Engineer: The target is an ACB domain-containing protein from Pleosporales: MPSAKFEEVYKKTREIKTGPSNDDLLNLYAYAKVAQGEDIEKAPKPGMMDFTGKAKRKRWQEVVDANTSQADAEKKYIELGESLIKTHLK

The starting binder is an antibody Fv: VH: EVQLVQSGAEVKKPGSSVKVSCKASGGSFSKYLTSWVRQAPGQGLEWMGGIVAGYNVENYAQKFQGRVTITADESTSTAYMELSSLRSEDTAVYYCARSNVKLGFRFDSWGQGTLVTVSS VL: NFMLTQPHSVSESPGKTVTISCTRSSGSIGSGDVYWYQQRPGSAPTTVIYRNNKRPSGVPDRFSGSIDSSSNSASLTISGLKTEDEADYYCQSYDDGLDSLVFGGGTKLTVL

Where do they meet?

Analyst: The structures and outcomes here all come from computational prediction, not measurement. The site comprises target loop residues G47 to D50 and helical residues N22, D23, L26, F51, T52, K54, A55, K58 and R59. Heavy L33, V52, Y55 and V101 gather around target F51, while heavy W47 and F105 and light Y94 and D99 cover the M48 and M49 pair. Binder residues are marked heavy or light and numbered sequentially along each chain.

Engineer: Heavy V52 rests against target F51. What does V52I do?

Analyst: It ranks lower than the start, which remains the current lead. The variant has no reliable pose, so crowding by the extra methyl group is only a guess.

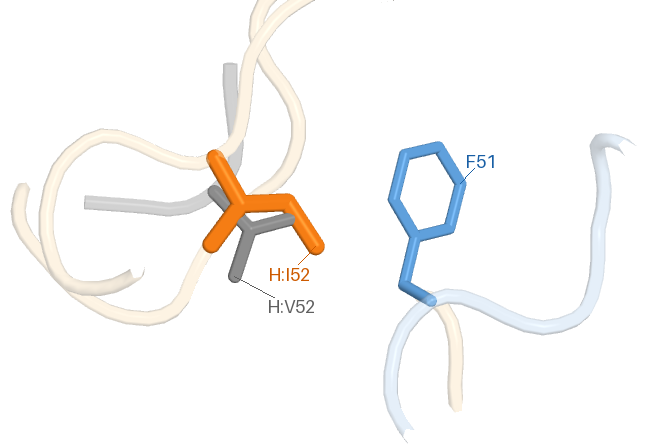
Heavy V52I beside target F51, with the old side chain gray, the new one orange and the target blue. The close-ups each come from a single predicted structure, whose polar contacts are dashed; the text follows the consensus of the predictions, so the two can differ.

Engineer: And heavy N56Y with heavy N59F? The first asparagine has a backbone hydrogen bond to target K58, and the second hydrogen-bonds to K54.

Analyst: The pair is predicted to be beneficial and becomes the current lead. Heavy Y56 keeps the backbone bond and reaches target L26, while heavy F59 lies against target M48, F51 and K54. Heavy G54 gains a backbone bond to target N22, and light D96 meets target G47 and bonds to the M48 backbone. Added nonpolar burial probably helps, though this variant cannot apportion the credit.

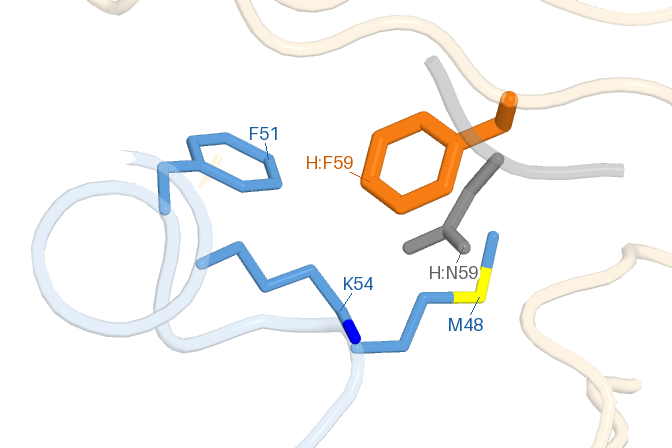
Heavy N59F with target M48, F51 and K54.

Engineer: Heavy Y55 touches target F51, T52 and A55, and light D96 has those loop contacts. What about heavy Y55S plus light D96L?

Analyst: That ranks far lower, with no dependable pose. Losing either the ring or the hydrogen bond could be responsible.

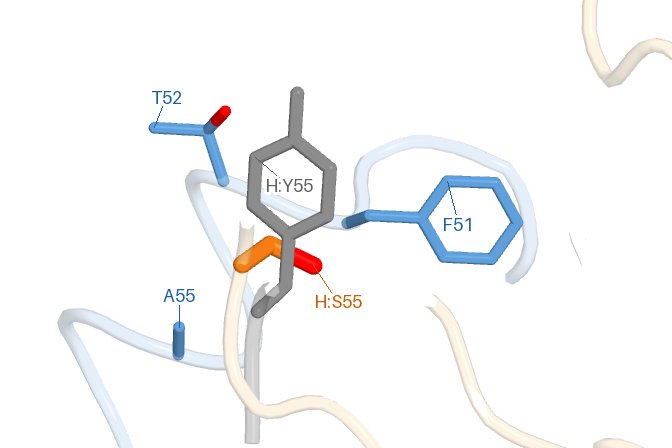
Heavy Y55S with target F51, T52 and A55.

Engineer: Suppose the valine beside target F51 takes the mutation heavy V52W.

Analyst: The variant is inferior by the score. Tryptophan still meets F51, but contacts elsewhere with target T52, L26 and M48 are lost, suggesting that its bulk shifts the fit.

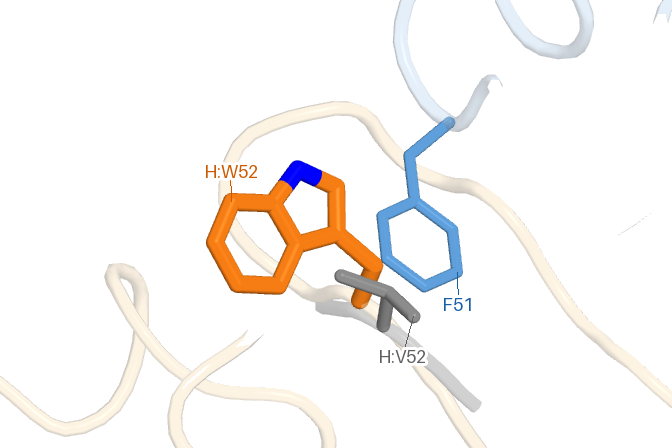
Heavy V52W with target F51.

Engineer: How does heavy F59N fare, replacing the ring against target M48, F51 and K54?

Analyst: The reversion is predicted to be deleterious, and its pose is uncertain. Since heavy Y56 stays, this isolates a contribution from phenylalanine, probably through covering that nonpolar patch.

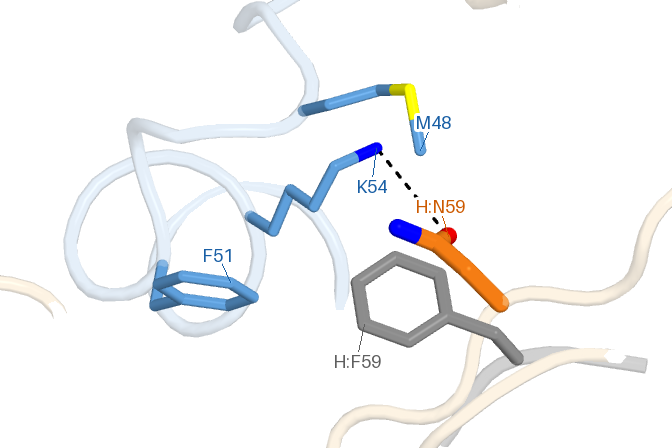
Heavy F59N with target M48, F51 and K54.

Engineer: What about heavy F59L with light D99Y? The aspartate touches target M48 and forms a salt bridge with K54.

Analyst: Together they rank lower. Leucine keeps target F51 and K54 but misses M48. Tyrosine contacts M48 and K54 and hydrogen-bonds to K54 and the target P46 backbone. These additions apparently cannot offset losing the phenyl ring, the salt bridge or both.

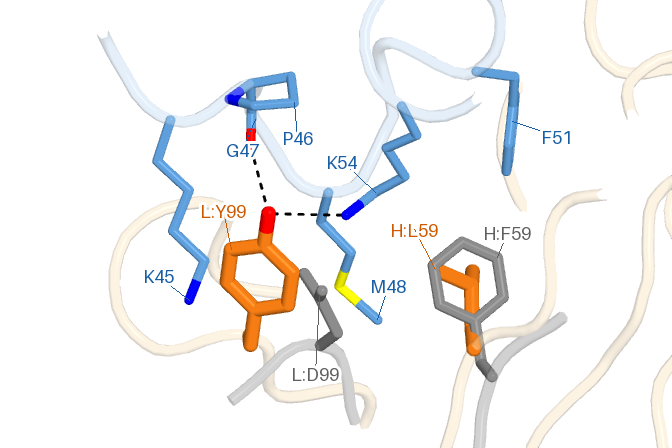
Light D99Y and heavy F59L with target P46, M48, F51 and K54.

Engineer: Heavy Y55L replaces the tyrosine spanning target F51, T52 and A55. What follows?

Analyst: It is superior by the score and joins the current lead. Of those partners, leucine keeps only F51. Light Y94 gains target M48, while several other contacts lapse. Leucine may simply fit better against F51; the contacts alone do not explain the gain.

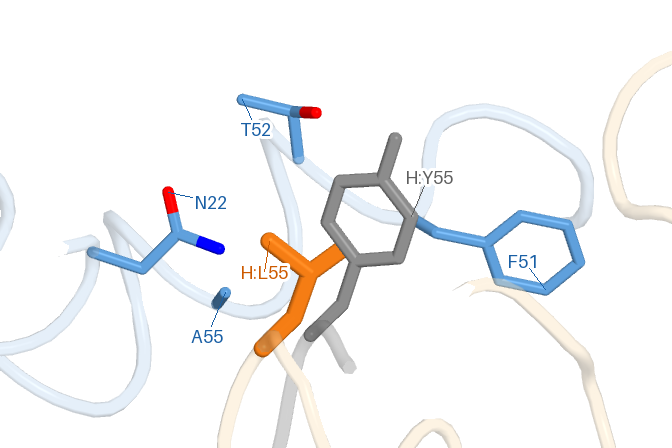
Heavy Y55L with target N22, F51, T52 and A55.

Engineer: Take heavy L55I with heavy Y56L. The leucine touches target F51, and the tyrosine now meets N22 and D23 besides bonding to K58.

Analyst: This is predicted to be strongly deleterious. Isoleucine contacts target F51 and A55, while heavy L56 retains only the backbone bond. The missing ring or isoleucine's branching near the backbone could be at fault.

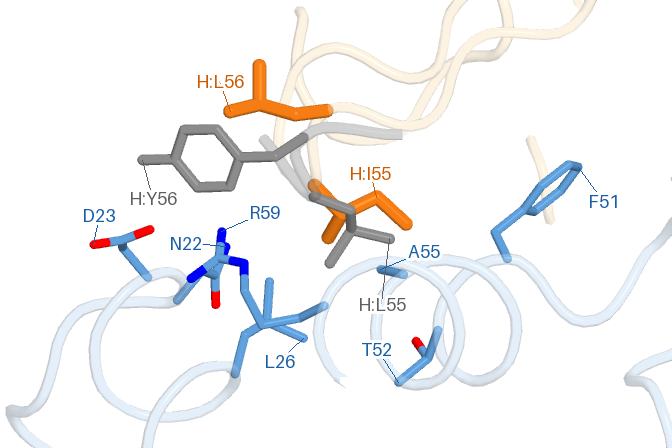
Heavy L55I and Y56L with target residues including N22, D23, F51 and A55.

Engineer: Heavy V52 still contacts target F51. How does V52W do with heavy L55 in place?

Analyst: It ranks far lower than the current lead. Tryptophan keeps F51, but heavy L55 leaves it for target N22 and A55, and heavy G54 loses its bond to N22. Again, the large ring seems to displace its neighbours.

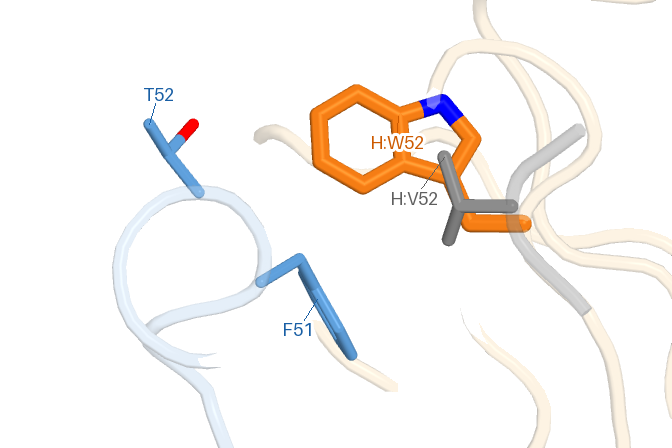
Heavy V52W with target F51 and T52.

Engineer: Light D96 sits against target G47 and hydrogen-bonds to the M48 backbone. What about D96V?

Analyst: The mutation is predicted to be deleterious. Valine only grazes target M48, and heavy F59 loses M48 too. A valine side chain cannot accept a hydrogen bond, which likely loosens the hold on this loop.

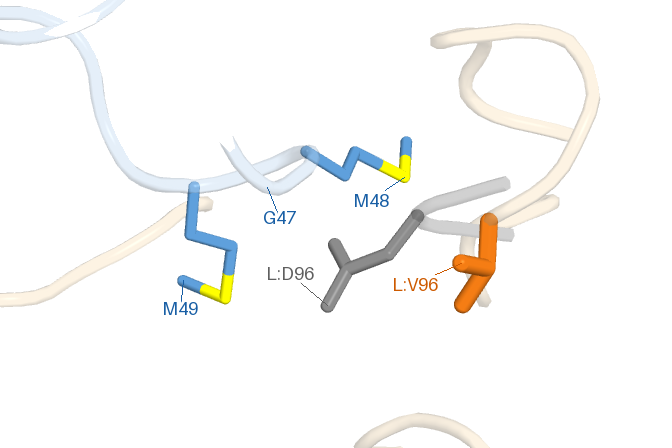
Light D96V with target G47, M48 and M49.

Engineer: Heavy L103 has no consistent target contact. What does L103E do?

Analyst: It ranks higher and is carried forward. Glutamate finds no steady partner either, so the contacts leave this unexplained.

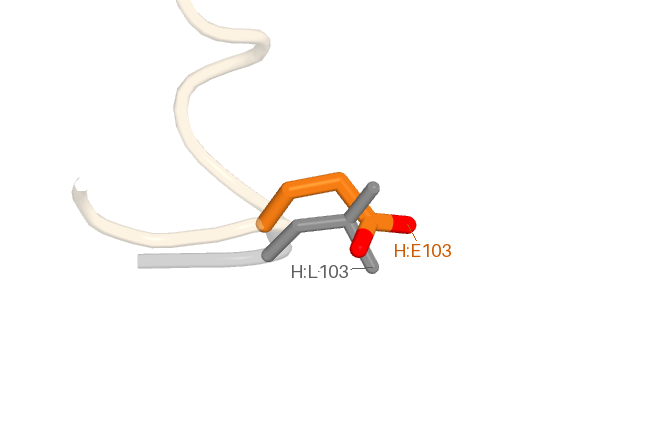
Heavy L103E, with no target residue near enough to draw.

Engineer: And light D96M, at the aspartate holding target G47 and the M48 backbone?

Analyst: By the score it is inferior. Methionine merely brushes M48. Both a branched and a flexible nonpolar side chain fall short, which points to the hydrogen bond as what matters.

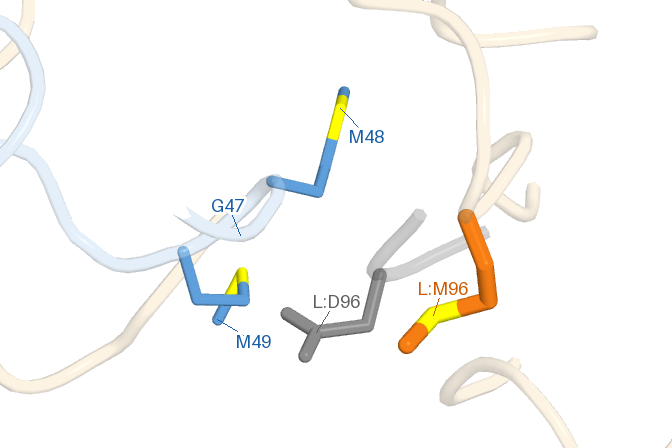
Light D96M with target G47, M48 and M49.

Engineer: Light D95 skims target M48, and light D99 pairs with target K54. What if we combine light D95I and D99F?

Analyst: The variant is far inferior by the score. Isoleucine remains marginal, phenylalanine lies against K54 without a charge to pair, and heavy W47 loses target M48. The lost salt bridge is a plausible cause, but neither mutation is isolated.

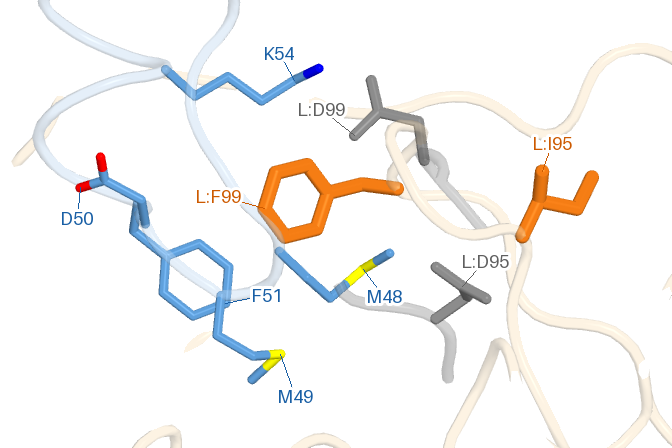
Light D99F and D95I with target M48, M49, D50, F51 and K54.

Engineer: Heavy F105 covers target M48, M49 and F51. How does F105L compare?

Analyst: It is predicted to be neutral, so the current lead keeps phenylalanine. Leucine reaches the same residues, suggesting that aromaticity is dispensable here.

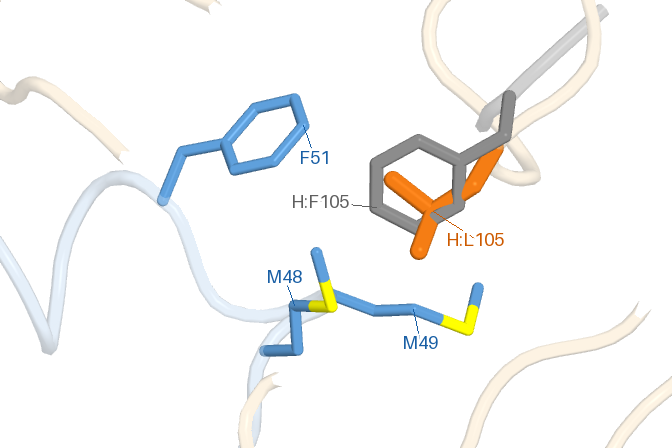
Heavy F105L with target M48, M49 and F51.

Engineer: What about heavy L55K, where leucine leans on target F51?

Analyst: That variant ranks far lower. Lysine makes only glancing contact with target F51, T52 and A55, and heavy L33 loses F51. A charge probably suits this largely nonpolar patch poorly.

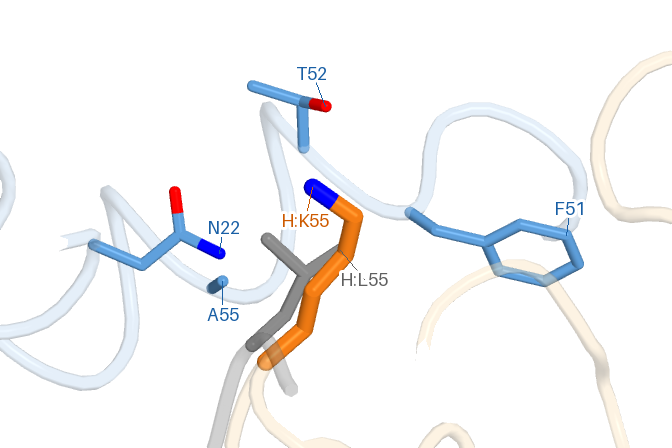
Heavy L55K with target N22, F51, T52 and A55.

Engineer: Heavy E58 forms a salt bridge with target K58. What happens with E58P?

Analyst: It is predicted to be strongly deleterious, and no trustworthy pose emerges. Proline removes the charge and constrains the backbone, and either could disrupt CDR-H2's fit.

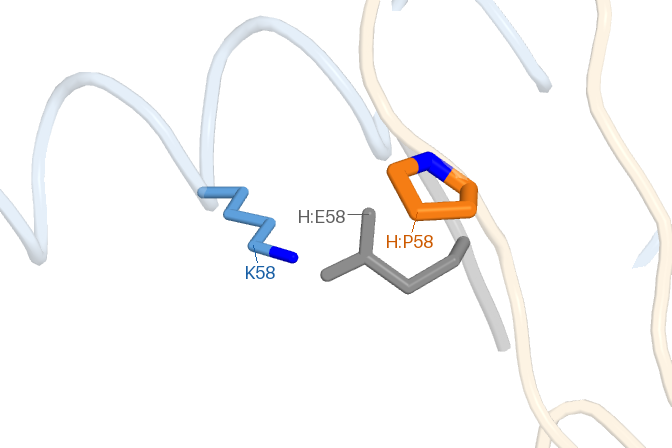
Heavy E58P with target K58.

Engineer: Heavy G104 just reaches target M49. And G104D?

Analyst: This ranks higher and becomes the current lead. Aspartate only brushes target M49 and F51, but heavy E103 now contacts F51 and hydrogen-bonds to the target T52 backbone, despite nearing the like charge of target D50. Heavy V101 gives up F51. The benefit may be indirect, through reshaping CDR-H3.

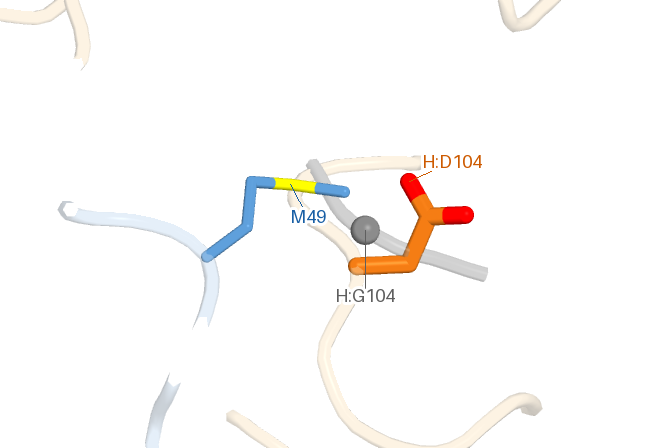
Heavy G104D with target M49.

Engineer: How about heavy F105W, at the ring over target M48, M49 and F51?

Analyst: It ranks about level and is not adopted. Tryptophan keeps M48 and F51 and adds a hydrogen bond to the M48 backbone but loses M49, perhaps an even trade.

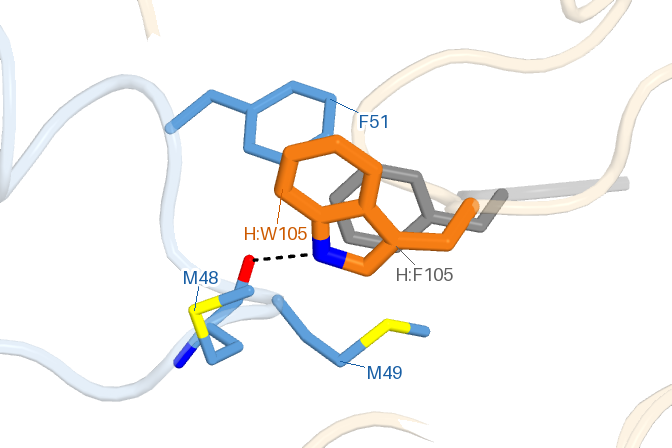
Heavy F105W with target M48, M49 and F51.

Engineer: Which design is best overall?

Analyst: The one carrying heavy Y55L, N56Y, N59F, L103E and G104D, with the light chain unchanged. It ranks far higher than the start, and its interface is predicted with confidence: VH: EVQLVQSGAEVKKPGSSVKVSCKASGGSFSKYLTSWVRQAPGQGLEWMGGIVAGLYVEFYAQKFQGRVTITADESTSTAYMELSSLRSEDTAVYYCARSNVKEDFRFDSWGQGTLVTVSS VL: NFMLTQPHSVSESPGKTVTISCTRSSGSIGSGDVYWYQQRPGSAPTTVIYRNNKRPSGVPDRFSGSIDSSSNSASLTISGLKTEDEADYYCQSYDDGLDSLVFGGGTKLTVL

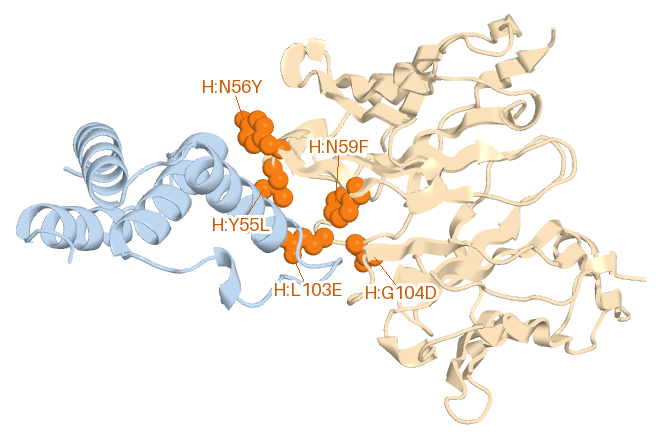
The final complex, with the target pale blue, the binder pale orange and side chains that differ from the start as orange spheres.

Engineer: So what does this target want from a binder?

Analyst: The predictions favor closely fitted nonpolar cover for target M48, M49 and F51. That means compact valine at heavy 52, leucine at heavy 55 and phenylalanine at heavy 59, supported by heavy L33, heavy W47 and light Y94. Heavy 105 is more permissive, accepting leucine, phenylalanine or tryptophan.

Around that core they favor acidic partners: light D96 for the target M48 and M49 backbone, light D99 for target K54, and heavy E58 for target K58, although no variant cleanly isolates either salt bridge. Heavy G54 and Y56 add backbone bonds to target N22 and K58. Acidic residues also suit heavy 103 and 104, with the glutamate ultimately bonding to target T52.

The predictions argue against enlarging heavy 52, lysine at heavy 55, proline at heavy 58 and nonpolar replacements for light D96. Judge a mutation by its neighbours too, since a side chain can keep its own contact while theirs are lost.